Minibinder variants against the ribonuclease P protein component

Target, the ribonuclease P protein component from Nitrosomonadales: MTGYGFPGRYKLKKTDEFSSVFSFRRRIFGNRLAMYYKPNSLGHPRLGIVVSKKTVRRAVARNYMRRVLREWFRLNREKLGGLDVVVRAQKAFVRAEFHQVQEELLQFLNRLQQEFARAQEKQALEKTDGARADLAD

Starting binder: METMFSFLNNDDERILTFLEVLKYFEENYDEDDDKYEELFESVTAEKVGMTEEEYDKLDDFYADKGMELFAISYESLLEQYEKSQ

Computed backbone of the complex, before any changes:
């Protein structure tokens, strides 16, 4: 495990990258968190985090929440495939709520895995149809 | 189309100074550091003359777009600014 936090290749950094994910309109809403996601072509996931001052006024609280989300991403990134993911706080959470937050994030992962599997099945079917059409010509 | 520049009264000196602050933070600090946001806000207050109200409004503006104000890209904002000229 590196002492550098999570590497920059796994972060959304540019304004257009964040806007692209947010405007893609694929989202999962939980109680404390919302997750927005968009396929990328990188072969690995990237994370953006939004914990605004409007939602969570105290900096200490915002920093705690970001650490929880970064650690969750680090531990689960192989399950996220090639997705750009933005996690937005809908309300504050504290240490006593850690397990509830982890349960919410687990449900997001399960939902994403189902969506990813369905997308792969659709892509495979379209590729088969295209190959059959090419052979007919 | 709403841009962040109107939040700085379309004052080119303030906008360019804000861009310089963004670049400096991107080059010199780790945005995952717990002190990053607090320091960024303090420096924008000092160098750009941003009031707390101006900063909070911009923070909200970017949060509504799925972004953190203190972590927006210098290059992306510079491109946006140059197109607005």
């Amino acid at each position: 495990m590196t002492g550098y936090g999570f590497p920059g290749r796994y972060k959304l950094k540019k304004t257009d990258e964040f806007s692209s994910v947010f405007s893609f309109r694929r989202r999962i809403f939980g109680n404390r968190l919302a997750m927005y996601y968009k396929p990328n072509s990188l072969g690995h996931p990237r994370l953006g985090i939004v914990v605004s001052k409007k939602t969570v006024r105290r900096a200490v609280a915002r920093n705690y929440m970001r650490r929880v989300l970064r650690e969750w991403f680090r531990l689960n990134r192989e399950k996220l495939g090639g997705l750009d993911v933005v996690v937005r706080a809908q309300k504050a959470f504290v240490r006593a709520e850690f397990h509830q937050v982890q349960e919410e994030l687990l449900q997001f992962l399960n939902r994403l895995q189902q969506e990813f599997a369905r997308a792969q099945e659709k892509q495979a079917l379209e590729k088969t149809d295209g190959a059959r059409a090419d052979l007919a010509d | 189309m709403e841009t962040m520049f109107s939040f700085l009264n379309n004052d080119d000196e303030r906008i360019l100074t804000f861009l310089e602050v963004l670049k400096y933070f991107e080059e010199n600090y780790d945005e995952d550091d717990d002190k990053y946001e607090e320091l960024f806000e303090s420096v924008t207050a000092e160098k750009v003359g941003m009031t707390e109200e101006e900063y909070d409004k911009l923070d909200d503006f970017y949060a509504d777009k799925g972004m953190e104000l203190f972590a927006i890209s210098y290059e992306s904002l510079l491109e946006q600014y140059e197109k607005s000229q």

All structures and effects on binding were predicted computationally, and none was measured.

1. Glutamate in place of binder Met1, asparagine in place of Ala63 and glutamate in place of Gln80 underperformed the starting design in silico, so it remained the reference. Asn63 settled against target Val50 and Ser52 and made a backbone hydrogen bond to target Arg88, all of which alanine had only grazed. Positions 1 and 80 had no lasting contact. Binder Tyr55 and Asp59 lost interactions with target Lys53, which may have outweighed the gains.

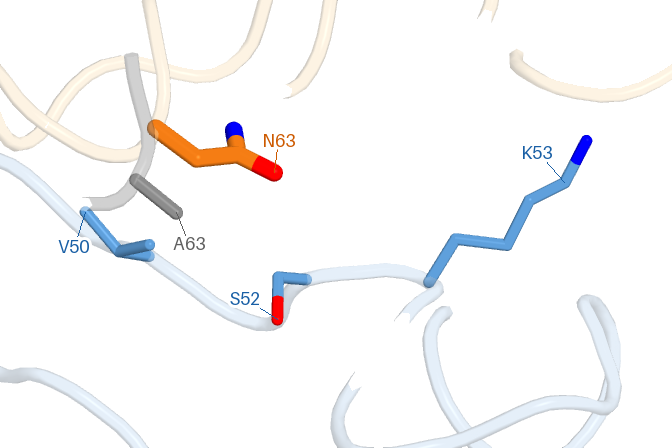
Asparagine (orange) in place of binder Ala63 (gray), with target Val50, Ser52 and Lys53 in blue. The close-ups each come from a single predicted structure, whose polar contacts are dashed; only those that persist from model to model count as bonds in the text.

2. With tyrosine in place of Asp34, alanine in place of Glu41 and phenylalanine in place of Glu68, the binder came out far behind in the prediction. The original carboxylates had formed salt bridges with target Arg67, Lys53 and Arg66, respectively. Removing them probably spoiled the match to this basic surface, although the variant could not be placed reliably.

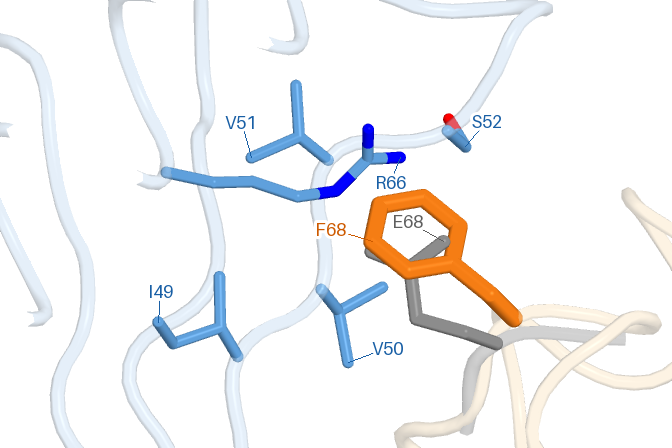
Phenylalanine in place of Glu68, overlaid on the reference pose, with target Ile49, Val50, Val51 and Arg66.

3. Alanine in place of Asp56, valine in place of Ala63 and arginine in place of Glu75 underperformed badly in silico. Binder Asp56 had paired with target Lys53, and binder Glu75 with target Lys14. No dependable complex emerged. Removing one charge and reversing another beside lysines was a plausible cause, though valine may also have contributed.

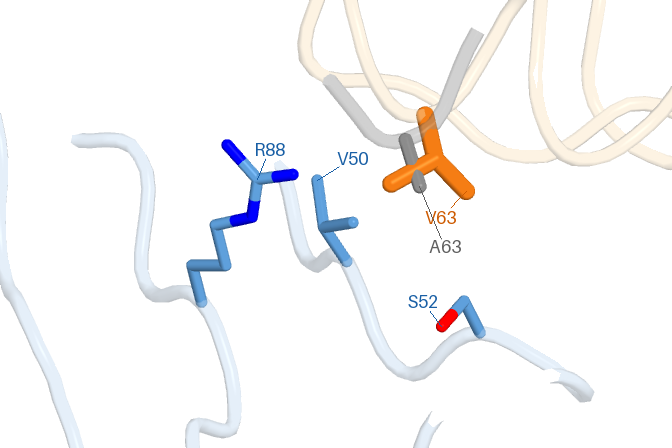
Valine in place of Ala63, with target Val50, Ser52 and Arg88.

4. A variant with asparagine in place of Asp34, valine in place of Met67 and alanine in place of Glu75 fell far behind in the prediction. Its position on the target was uncertain. It lacked the charges that had paired with target Arg67 and Lys14, and the short, branched valine may not have reached target Thr15 and Phe18 as methionine had.

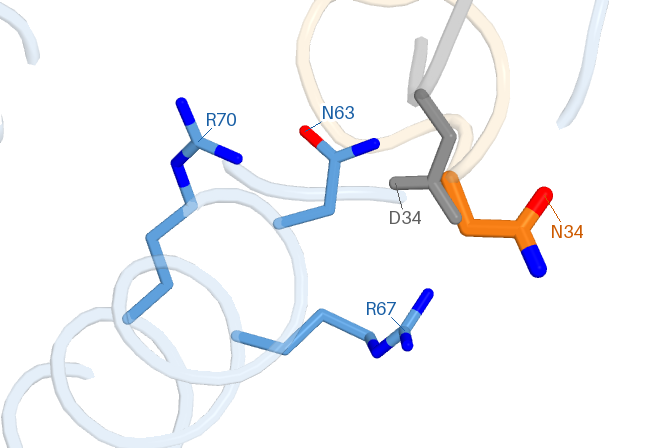
Asparagine in place of Asp34, with target Asn63, Arg67 and Arg70.

5. Glutamate in place of Asp59, on its own, underperformed the reference in silico by a wide margin. The aspartate had rested against target Lys53 and hydrogen-bonded to its backbone. An extra methylene may have upset that geometry in this background, but there was no trustworthy structure to show it.

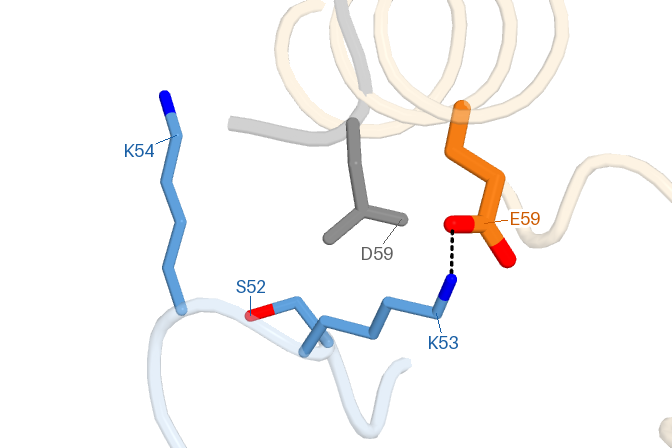
Glutamate in place of Asp59, with target Ser52, Lys53 and Lys54.

6. Combining glutamate in place of Asp59 with histidine in place of Phe70 left the binder far behind in the prediction. Phe70 had lain against target Arg66, and the variant found no clear binding mode. Since Glu59 alone had already been costly, little could be inferred about histidine.

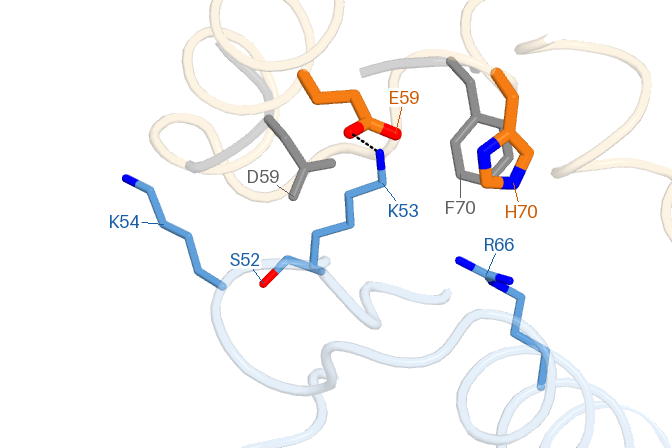
Glutamate in place of Asp59 and histidine in place of Phe70, with target Ser52, Lys53, Lys54 and Arg66.

7. Aspartate in place of Glu68, valine in place of Phe70 and serine in place of Ala71 greatly underperformed in silico. Glu68 had stretched across target Ile49 and Val50, hydrogen-bonded to the backbone of target Val51 and paired with target Arg66. Aspartate was perhaps too short for this, although the unresolved complex and the accompanying substitutions left the cause open.

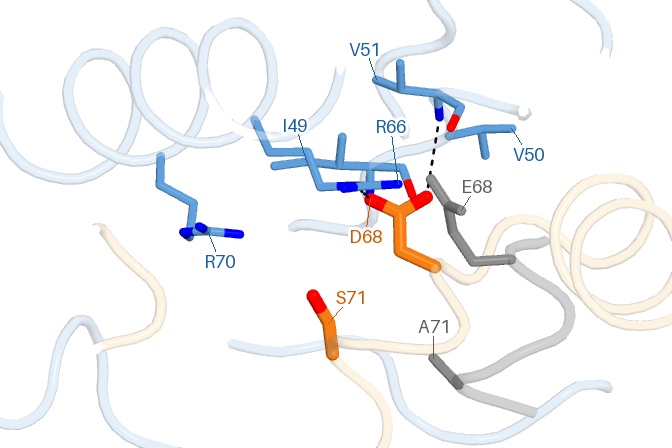
Aspartate in place of Glu68 and serine in place of Ala71, with target Ile49, Val50, Val51, Arg66 and Arg70.

8. Lysine in place of Thr17, asparagine in place of Ala63 and histidine in place of Phe70 outperformed the reference in silico, and all three were carried forward. Asn63 lay against target Val50 and made a backbone hydrogen bond to target Arg88. His70 only brushed target Arg66, and binder Lys17 stayed out of the interface. Among other losses, binder Asp59 gave up its hydrogen bond to target Lys53. Asn63 supplied the visible gain, but it had also been in variant 1 and could not be credited alone.

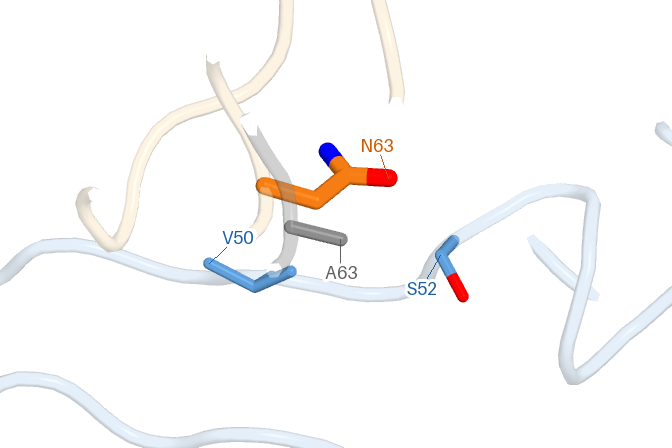
Asparagine in place of Ala63, with target Val50 and Ser52.

9. With tyrosine in place of Glu31, methionine in place of Asp56 and asparagine in place of Tyr62, the variant came out behind the new reference in the prediction. Glu31 had formed salt bridges with target Lys11 and Lys13, and binder Asp56 with target Lys53. Their replacements merely leaned on target Lys11 and Lys53, probably a poor exchange for charge pairing. Position 62 lost a faint contact with target Thr15.

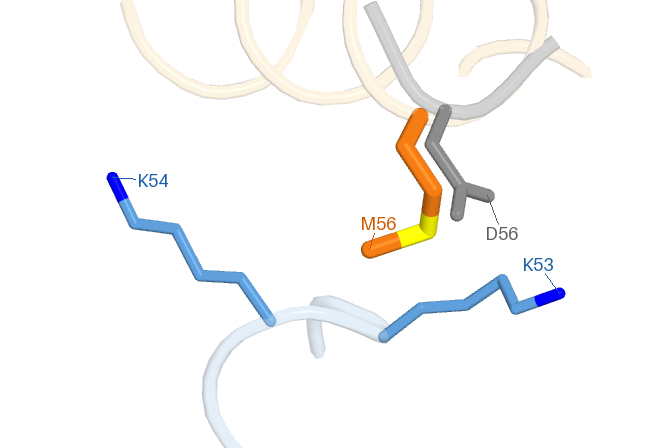
Methionine in place of Asp56, with target Lys53 and Lys54.

10. Glutamine in place of Asp34 and isoleucine in place of Gly66 underperformed severely in silico. Neutral glutamine could not keep the salt bridge to target Arg67. Glycine had sat close to target Phe18, Phe22, Val50 and Val86, where a branched side chain might have crowded the surface or strained the binder's loop. The modelled complex was too uncertain to tell.

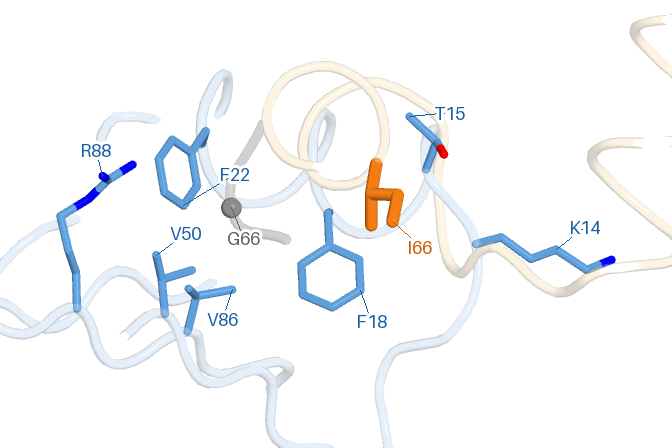
Isoleucine in place of Gly66, overlaid on the reference pose, with target Phe18, Phe22, Val50 and Val86.

11. The variant with leucine in place of Tyr29 and glutamate in place of Gln80 came out ahead in the prediction and became the reference. Neither position touched the target consistently before or after, so direct contacts did not explain the result. Elsewhere, binder Glu26 met target Lys13, binder Ser76 hydrogen-bonded to the backbone of target Thr15, and binder Asp60 lost its salt bridge with target Lys54.

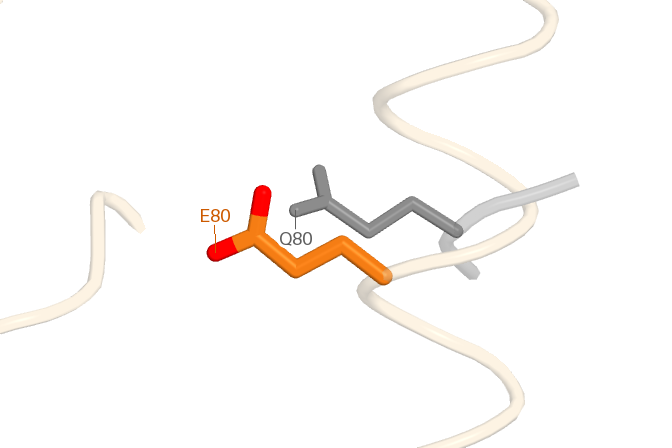
Glutamate in place of Gln80, with no target residue near enough to draw.

12. Tyrosine in place of Glu37, glutamate in place of Asp64 and phenylalanine in place of Lys65 put the binder far behind in the prediction. Glu37 had bridged target Arg62 and Arg66, while the other two residues had only skimmed the surface around target Phe22. Losing that carboxylate seemed the likeliest cause, though no convincing complex formed.

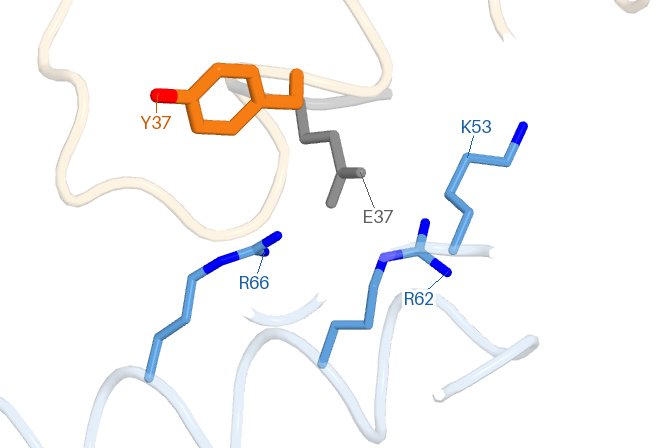
Tyrosine in place of Glu37, overlaid on the reference pose, with target Lys53, Arg62 and Arg66.

13. Glutamate in place of Asp59, alone on the current reference, outperformed it in silico and was kept. The aspartate had by now only a glancing contact with target Lys53, whereas the longer glutamate formed a salt bridge with it. Binder Ser73 also gained a backbone-to-backbone hydrogen bond with target Lys13. The contrast with variant 5 suggested that extra length helped only once aspartate no longer held its hydrogen bond to the target backbone.

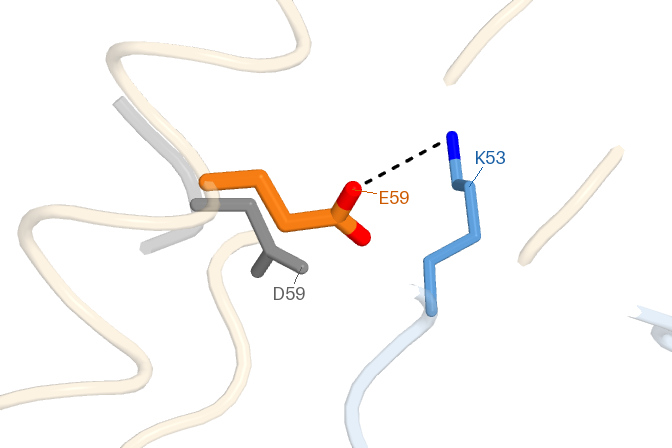
Glutamate in place of Asp59, with target Lys53.

14. Lysine in place of Glu38, with prolines in place of Glu41 and Glu68, heavily underperformed the new reference in silico. The glutamates had, respectively, touched target Ala59 and paired with target Lys53 and Arg66. The variant could not be positioned with any certainty. Besides the shift toward positive charge, proline at 41 may have distorted the binder's third helix.

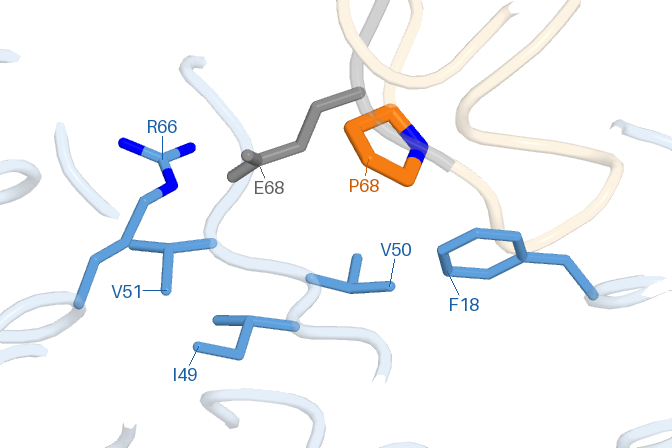
Proline in place of Glu68, with target Phe18, Ile49, Val50, Val51 and Arg66.

15. With glutamate in place of Asp34, phenylalanine in place of Tyr55 and alanine in place of Asp60, the binder finished far behind in the prediction. Asp34 had fitted against target Asn63 while pairing with target Arg67. Binder Tyr55 had grazed target Lys53, and binder Asp60 had rested on target Lys54. Length may have mattered at 34, or charge at 60, but no reliable structure distinguished these explanations.

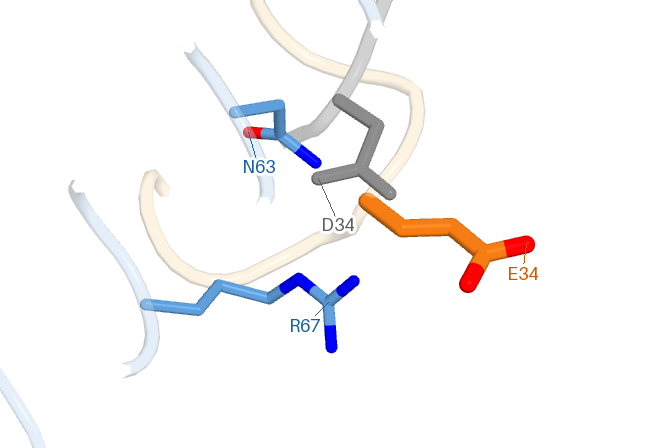
Glutamate in place of Asp34, with target Asn63 and Arg67.

16. Aspartates in place of Ser76 and Glu79 sharply underperformed in silico. Position 76 lost its contact with target Lys14, while position 79 stayed clear of the target. Farther off, binder Glu31 lost its salt bridge to target Lys13, and binder Asp32 loosened from target Arg70. Aspartate is a poor helix former and may have unsettled the binder's fifth helix, where both substitutions lay.

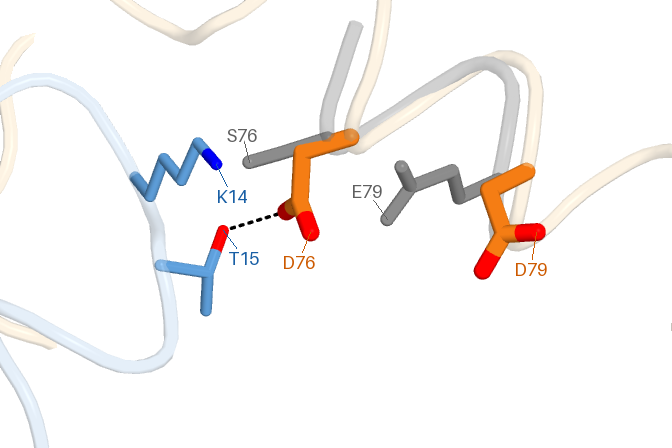
Aspartates in place of Ser76 and Glu79, with target Lys14 and Thr15.

17. Serine in place of Tyr55, arginine in place of Lys65 and aspartate in place of Glu68 came out far behind in the prediction. Positions 55 and 65 remained marginal contacts. Asp68 hardly reached target Ile49 and Val50, and lost the hydrogen bond to target Val51 and the salt bridge to target Arg66. As in variant 7, insufficient reach was a plausible cause, and new packing of binder Ile72 against target Thr15 and Phe18 did not compensate.

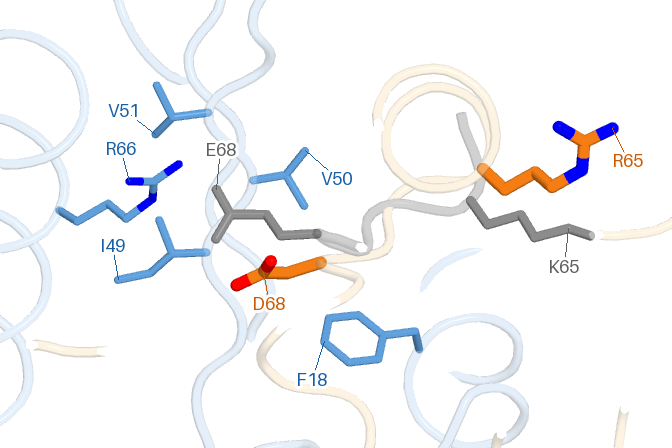
Aspartate in place of Glu68 and arginine in place of Lys65, with target Phe18, Ile49, Val50, Val51 and Arg66.

18. Isoleucine in place of Glu41 greatly underperformed in silico. The glutamate had reached from the third helix to pair with target Lys53, which a hydrocarbon side chain cannot do. This substitution alone left no well-defined complex, suggesting that the salt bridge mattered even with other acids around the same lysine.

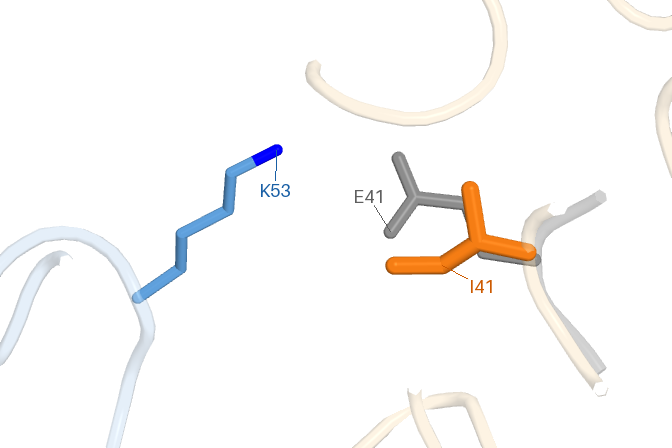
Isoleucine in place of Glu41, with target Lys53.

19. Methionine in place of Glu37 fell far behind the reference in the prediction. It still lay along target Arg66, but the salt bridges to target Arg62 and Arg66 were gone, and binder Glu31 and Asp32 lost theirs to target Lys13 and Lys11. Length without charge appeared insufficient here.

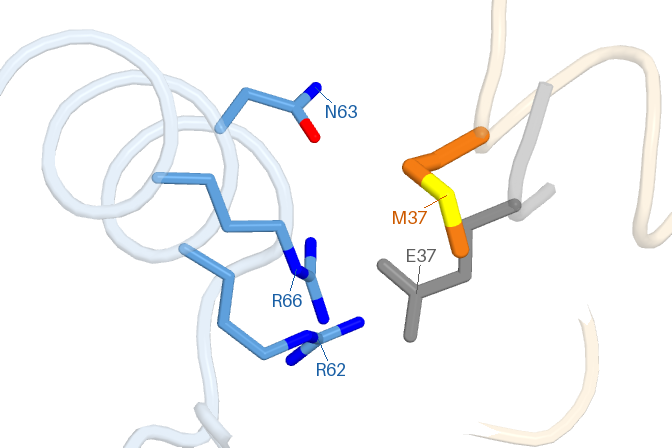
Methionine in place of Glu37, with target Arg62, Asn63 and Arg66.

The best design was variant 13, which far outperformed the starting binder in silico: METMFSFLNNDDERILKFLEVLKYFEENLDEDDDKYEELFESVTAEKVGMTEEEYDKLEDFYNDKGMELHAISYESLLEEYEKSQ

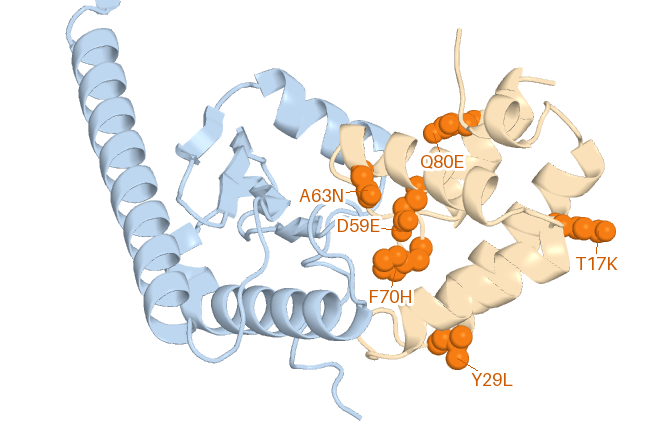
The final complex, with the target in pale blue, the binder in pale orange and the side chains that differ from the start as orange spheres.

This binder carried the new residues Lys17, Leu29, Glu59, Asn63, His70 and Glu80, and its interface was predicted with confidence. In that complex, Glu80 hydrogen-bonded to target Thr15.

The predictions favored well-placed acidic side chains facing the target's lysines and arginines. Single substitutions supported binder Glu37 against target Arg62 and Arg66, and binder Glu41 against target Lys53. That lysine also paired with binder Asp56 and Glu59, although the preferred length at 59 depended on the background. Evidence from contacts and combined substitutions pointed to the binder's loop acids Glu31, Asp32 and Asp34, facing target Lys11, Lys13, Arg67 and Arg70. It also pointed to a full-length glutamate at 68, reaching the target strand at Ile49 and Val50 as well as target Arg66. Binder Met67 supplied nonpolar packing against target Thr15 and Phe18, and binder Asn63 fitted beside target Val50, Ser52 and Arg88. The predictions disfavored variants that neutralized or reversed the interface acids, shortened Glu68, added bulk at Gly66, or introduced proline into the third helix or aspartates into the fifth.